# A nanobody against a bacterial OsmC family protein

The target is a bacterial protein of the OsmC family. The site is a stretch of β-strands where charged side chains lie among hydrophobic ones.

Target sequence: MESKVVWKGGMAFTGSVAGSGYLIPLDSDEEVGGRDLGFRPLQLFAIGLVGCTGMDVISILQKKRVEVTDFEVSAEIERAEQHPKIFTKILLTYKVTGKNIYRKDVERAVELSENKYCPAQAMLVKSAEISHQIIIEEKE

Starting nanobody: QVQLQESGGGLVQPGGSLRLSCAASGSDIRLYIVGWYRQPPGKQREWVATIFTAGSTLYADSVKGRFAISRDNAKNTVYLQMNDLKPEDTAVYYCNAKRFREESWGQGTQVTVSS

A model of the two together, with the target as the first chain:
Amino acid sequence: MESKVVWKGGMAFTGSVAGSGYLIPLDSDEEVGGRDLGFRPLQLFAIGLVGCTGMDVISILQKKRVEVTDFEVSAEIERAEQHPKIFTKILLTYKVTGKNIYRKDVERAVELSENKYCPAQAMLVKSAEISHQIIIEEKE
Amino acid sequence: QVQLQESGGGLVQPGGSLRLSCAASGSDIRLYIVGWYRQPPGKQREWVATIFTAGSTLYADSVKGRFAISRDNAKNTVYLQMNDLKPEDTAVYYCNAKRFREESWGQGTQVTVSS
């Protein structure tokens, strides 16, 4: 994996990964001279985490033929008070909407992501405490 | 550990309104993701609405447009405004507060919608 950011003036950067064809805007807030026109770099860590475990969970549920009609994963994050202000505590919220959703199936998928498949969680648990909750919305 | 007390339940006619309160003590409710859940008679507890620490909200489809979750930081309280109530909204309503590994539930408040 080959990645780079290219400075675009001020605090703005454009991020890319070789071969992907996608560009990600980075910027800072106005307090440090940015124009708030992109993600802060650390926000991408958070998005990478919820995306990584989100892909694990939806893949596992699909293999189990669970009828998922909507799915989202969010993170609540606490950071250290002193520099470097790393992530210290993370709460993941998995919201699964669908028909005949059994909590045990969702719990198993989350546990497999947490313990086996998610490299983002595996890296972040070395410096942060990670916990989760599951919200299920049963459709008729 | 935060302690939660629900109130505001009662008997109401279809189409009526109620506001539930989830009063928090022992900690600042702003630090918690707060959810409302309900348990209809003879059914499992089901999710109703959530307010996240930054203020964003999620609603179950069955209540969207009729219910509104809100937070009053000065009163350390989360509300569920319930409008256009239907008989199928009859349940014991619980609030839940989650902060990392900490989780607390209230004791519940009964809402009954009948003509």

Every effect on binding described here, like every structure, is computed, not measured at the bench. Numbering runs sequentially along each chain and follows no antibody scheme. Each mutant is built on and compared with the template, the best design so far.

## CDR3 and the strands beneath it

What happens when the nanobody takes F100E and R101H in CDR3? The modelled interaction gets much weaker. In the template, F100 lies against target E78, K89, I90 and L91, with a backbone hydrogen bond to target S131, while R101 forms a salt bridge with target E129. The mutant has no reliable placement. A carboxylate probably suits this partly hydrophobic patch poorly, and histidine is a shorter, mostly neutral substitute for arginine.

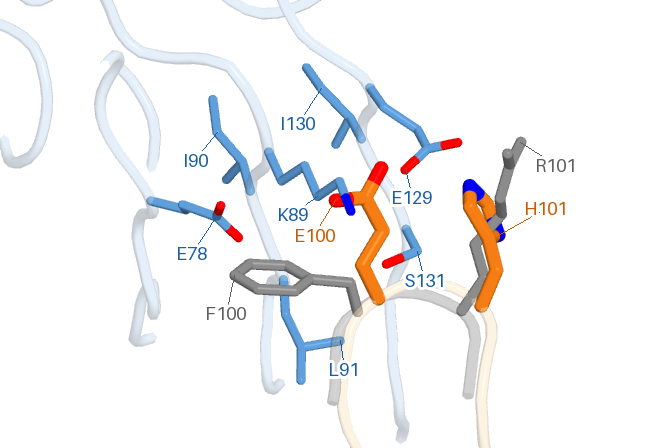
F100E and R101H overlaid on the template's pose near target K89, L91 and E129, with old side chains gray, new ones orange and target residues blue. Each close-up shows one of several predicted models, with close polar atoms joined by dashes; the text follows the consensus of the predictions, so the two can differ.

What about R99S with F100N? Predicted binding is far weaker, and the model cannot settle on a pose. Binder R99 only grazes target E78, so the likelier cost is trading the broad F100 ring for a small polar amide.

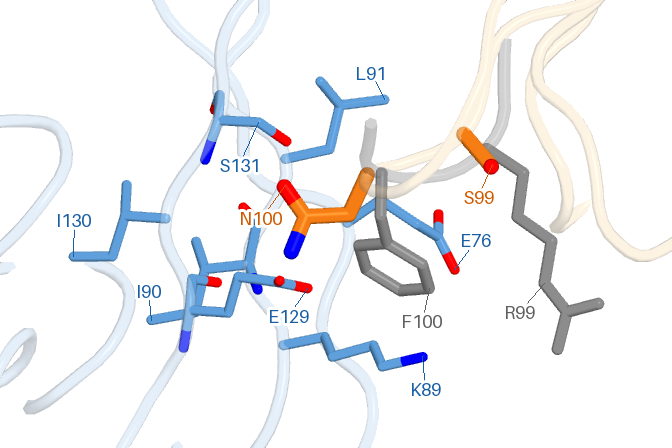
F100N and R99S overlaid on the template's pose near target K89, I90 and L91.

How do two hydrophobic exchanges, I33L and F100I, fare? They greatly weaken the modelled interaction. Binder I33, in CDR1, rests on target E76 in the template, but the mutant has no dependable pose. Both substitutions keep a nonpolar side chain, which suggests that shape matters at one or both positions.

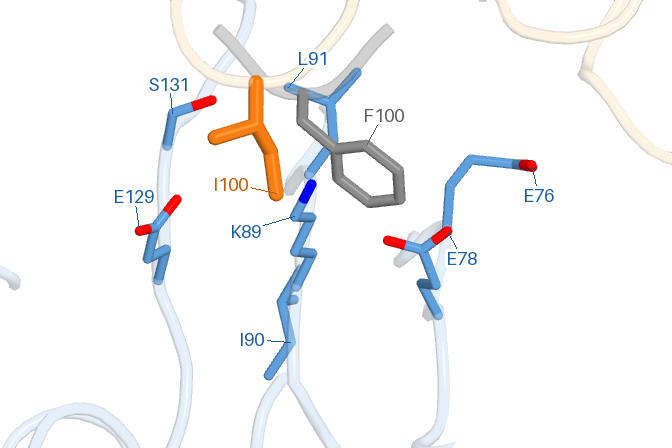
F100I near target E78, K89, I90 and L91.

## CDR2 and the neighbouring loops

What follows from F52L in CDR2 and N96Q at the base of CDR3? The modelled interaction gets weaker. Binder F52 packs against target T93, whereas leucine only brushes target E76, and binder L58 also loses its contact with target E72. Position 96 skims target Q133 either way, so the lost CDR2 packing is the more plausible cause.

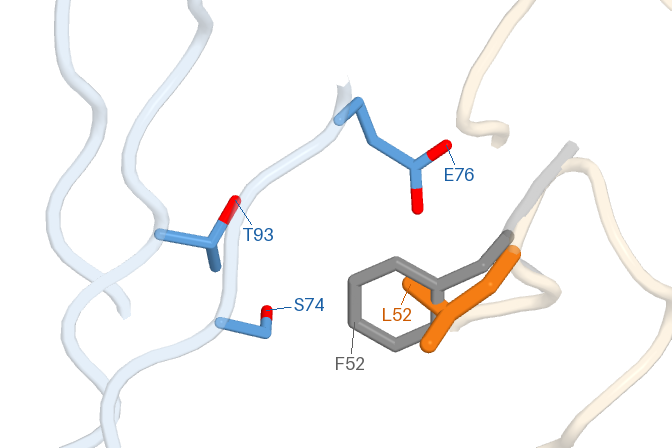
F52L near target S74, E76 and T93.

Does the pair I33V and T53V make a difference? The predicted strength stays about the same, and the template stands. Both valines still lean on target E76. Valine has threonine's shape without its hydroxyl, so the hydrogen bond from binder position 53 to that glutamate disappears, apparently at little net cost.

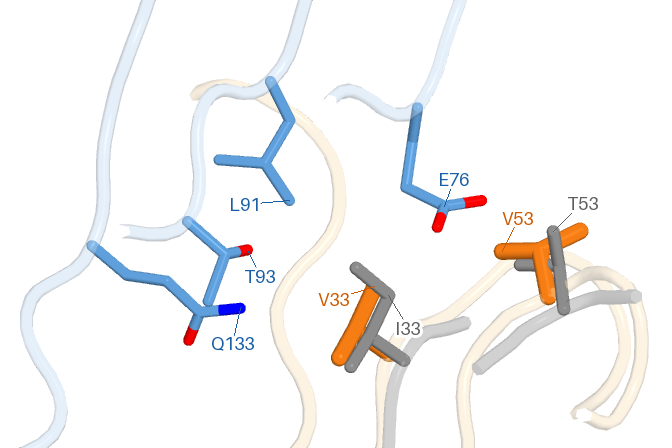
I33V and T53V near target E76, L91 and T93.

And Y59H in CDR2, together with E102D in CDR3? The modelled interaction gets stronger, and this mutant becomes the template. Binder Y59 hardly reaches target E137, and neither new side chain makes a lasting contact. Binder L58 now packs against target K95, but the contacts do not really explain the gain.

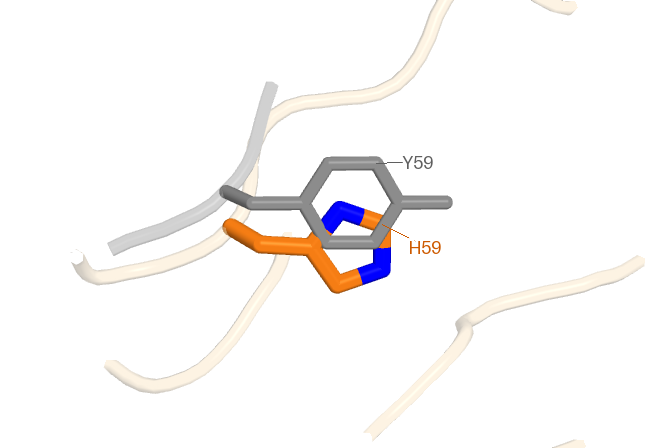
Y59H, with no target residue close enough to be drawn.

## CDR3 and the flanks of the site

What do N96R and R99Y do to this template? Modelled binding becomes much weaker, with no trustworthy pose. Binder R99 now has a salt bridge to target E78, which tyrosine cannot make. Position 96, which just skims target Q133, gains a long, charged side chain that may not fit there.

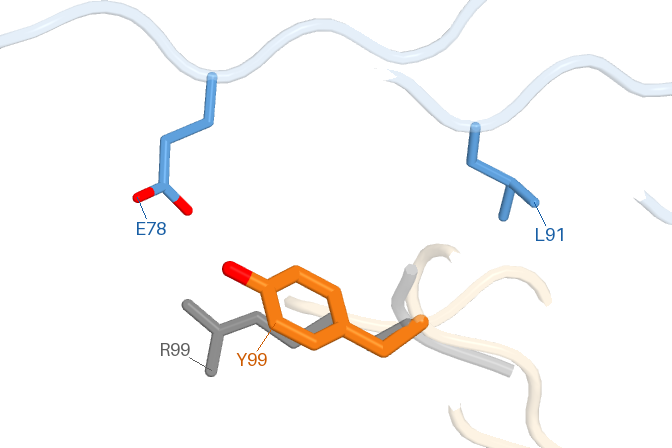
R99Y overlaid on the template's pose near target E78 and L91.

Suppose two tyrosines go in, as L58Y and F100Y? The computed interaction weakens. Binder Y58 keeps the packing on target K95 and adds a hydrogen bond to target E72. Y100 keeps the phenylalanine's contacts and adds a hydrogen bond to the backbone of target E78. The contacts alone do not account for the loss, though a hydroxyl must shed water to make such a bond and may not recover that cost.

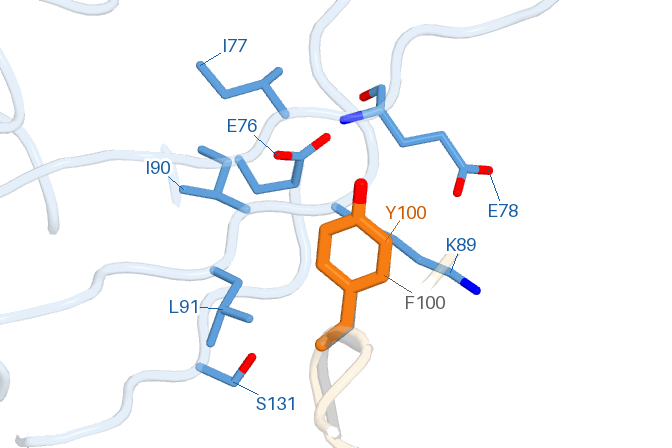
F100Y near target E78, K89, I90 and L91.

Where do T50L in CDR2 and F100A lead? They lead to a far weaker modelled interaction. Binder L50 packs on target I135, which threonine scarcely reaches. A100 keeps the backbone bond to target S131 and touches target K89, but gives up target E78, I90 and L91.

Elsewhere, binder F52, D61 and K98 gain contacts with target E76, E137 and the H132 backbone, respectively, while binder W47 lets go of target E137 and L58 of target K95. These shifts apparently cannot make up for the missing ring.

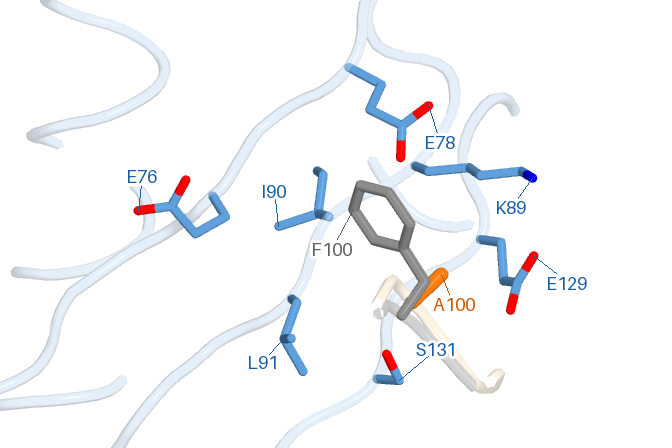
F100A near target E78, K89, I90 and L91.

What if two side chains shrink, through I33V and R99G? The modelled interaction strengthens, giving a new template. Binder V33 stays on target E76 but loses isoleucine's contact with target L91. G99 gives up the salt bridge to target E78 and only grazes target L91 and S131.

Binder R101 stops packing against target E129, but binder F52 and F100 now reach target E76, and T53 adds a backbone hydrogen bond to it. Glycine may let CDR3 settle more closely. Since I33V appeared earlier in a neutral pair, R99G is the likelier contributor, although it is never tested alone.

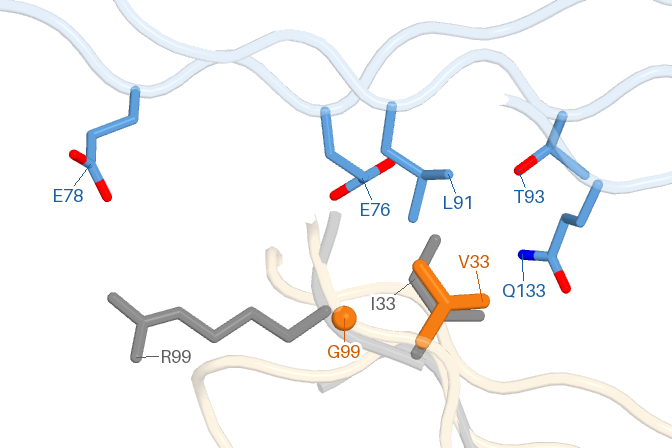
I33V and R99G near target E76, E78 and L91.

## The loops around target E76

What comes of F52I with F100L? Predicted binding is much weaker, and no convincing pose emerges. In this template, binder F52 spans target E76 and T93, while F100 covers target E76, I77, E78, K89, I90 and L91. Branched aliphatic side chains probably cannot cover the same surface as these flat rings.

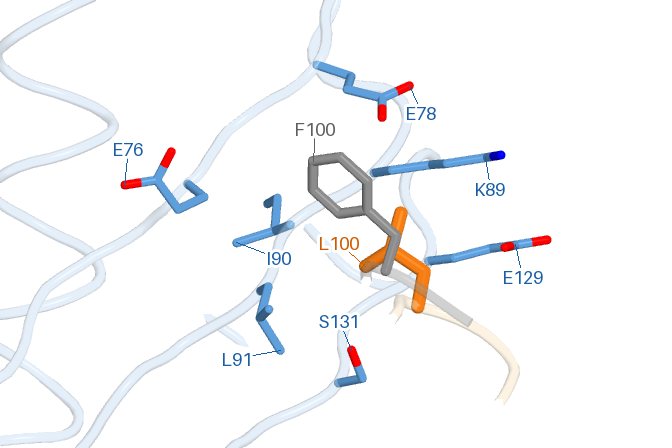
F100L near target E76, E78, K89 and L91.

How does the interface take two new charges, N96D and F100K? The modelled interaction gets far weaker, without a reliable placement. Binder N96 has only a marginal contact with target Q133 to lose. Lysine at 100 might seem to suit target E78, but it would also bring positive charge beside target K89 and remove the ring from target I90 and L91.

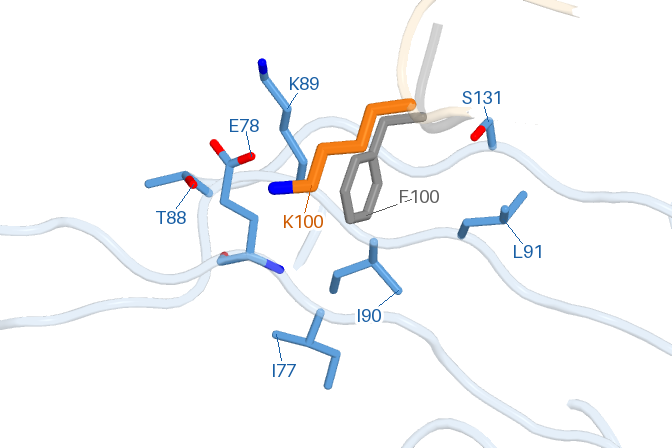
F100K overlaid on the template's pose near target E78, K89, I90 and L91.

What is the effect of L58G with F100I? There is a large drop in the predicted strength of the interaction. Binder L58 packs on target E72 and K95, and glycine holds neither. I100 retains much of the ring's patch and the backbone bond to target S131, but loses target E76 and I77. Both it and binder R101 gain packing on target E129. With contacts lost in two loops, neither substitution can take all the blame.

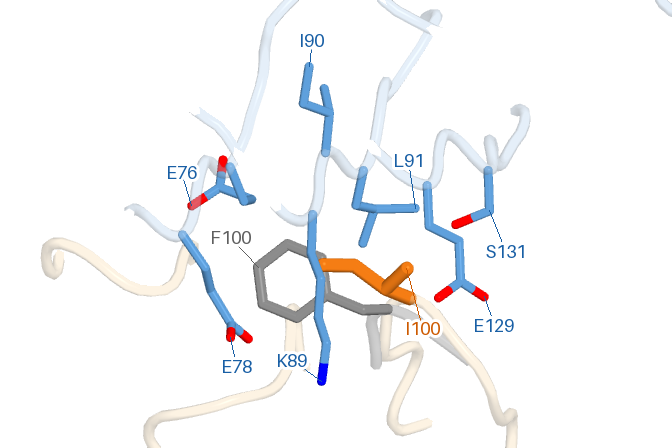
F100I near target E76, E78, L91 and E129.

Does it matter if CDR1 takes L31K while H59Y restores the original tyrosine? The modelled interaction is essentially unchanged, so the template is kept. Neither binder position has a persistent target contact before or after. This suggests that histidine at 59 is not essential, unless the two substitutions offset each other.

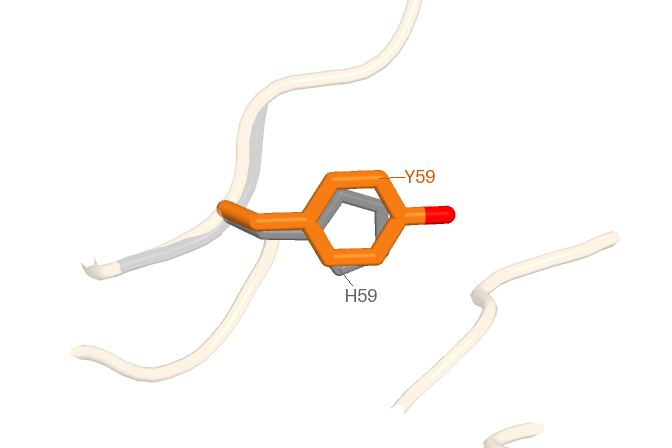
H59Y, with no target residue near enough to be shown.

And what of T53R with F100S? The modelled interaction is much weaker, and the pose becomes uncertain. Binder T53 packs against target E76 and hydrogen-bonds to it through both side chain and backbone. Arginine could pair with that glutamate in principle, but may be too long for the space, while serine at 100 offers almost none of the ring's nonpolar surface.

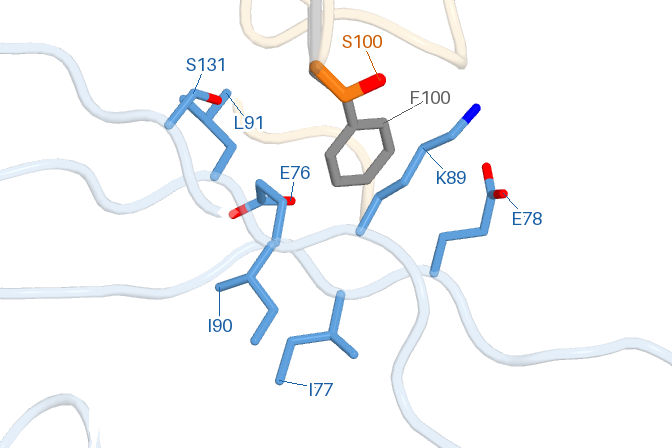
T53R's partner substitution, F100S, overlaid on the template's pose near target E76, E78, K89 and L91.

## What the target asks of a binder

The best design carries I33V, Y59H, R99G and E102D. Its modelled interaction is far stronger than that of the starting nanobody, and its interface is predicted with confidence.

Final nanobody: QVQLQESGGGLVQPGGSLRLSCAASGSDIRLYVVGWYRQPPGKQREWVATIFTAGSTLHADSVKGRFAISRDNAKNTVYLQMNDLKPEDTAVYYCNAKGFRDESWGQGTQVTVSS

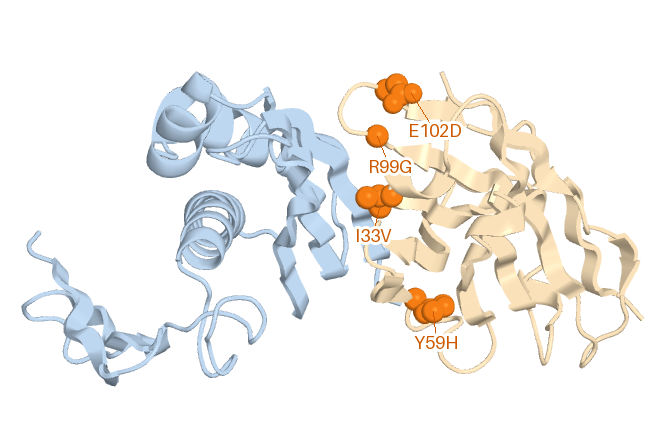
The final complex, with the target pale blue, the binder pale orange and the side chains that differ from the start as orange spheres.

Above all, the predictions favor phenylalanine at binder position 100, lying across target E76 to E78 and K89 to L91, with its backbone bonded to target S131. Every mutant that replaces it is predicted to bind more weakly, tyrosine least severely, although each also carries a second substitution.

Around it, they favor an aromatic ring at binder 52 over target E76 and T93, compact side chains at 33 and 53 against target E76, and leucine at 58 against target E72 and K95. Glycine at 99 appears to suit the loop. The design also keeps binder W47 on target K95, I135 and E137, K98 on target L91 and Q133, a backbone bond from D61 to target E137, and the salt bridge from R101 to target E129.

The predictions argue against small, polar, charged or aliphatic replacements at binder 100, against losing the ring at 52, and more tentatively against charge at 96. Although this site is rich in charges, its modelled preference is for closely fitting nonpolar surface over extra hydrogen bonds or salt bridges.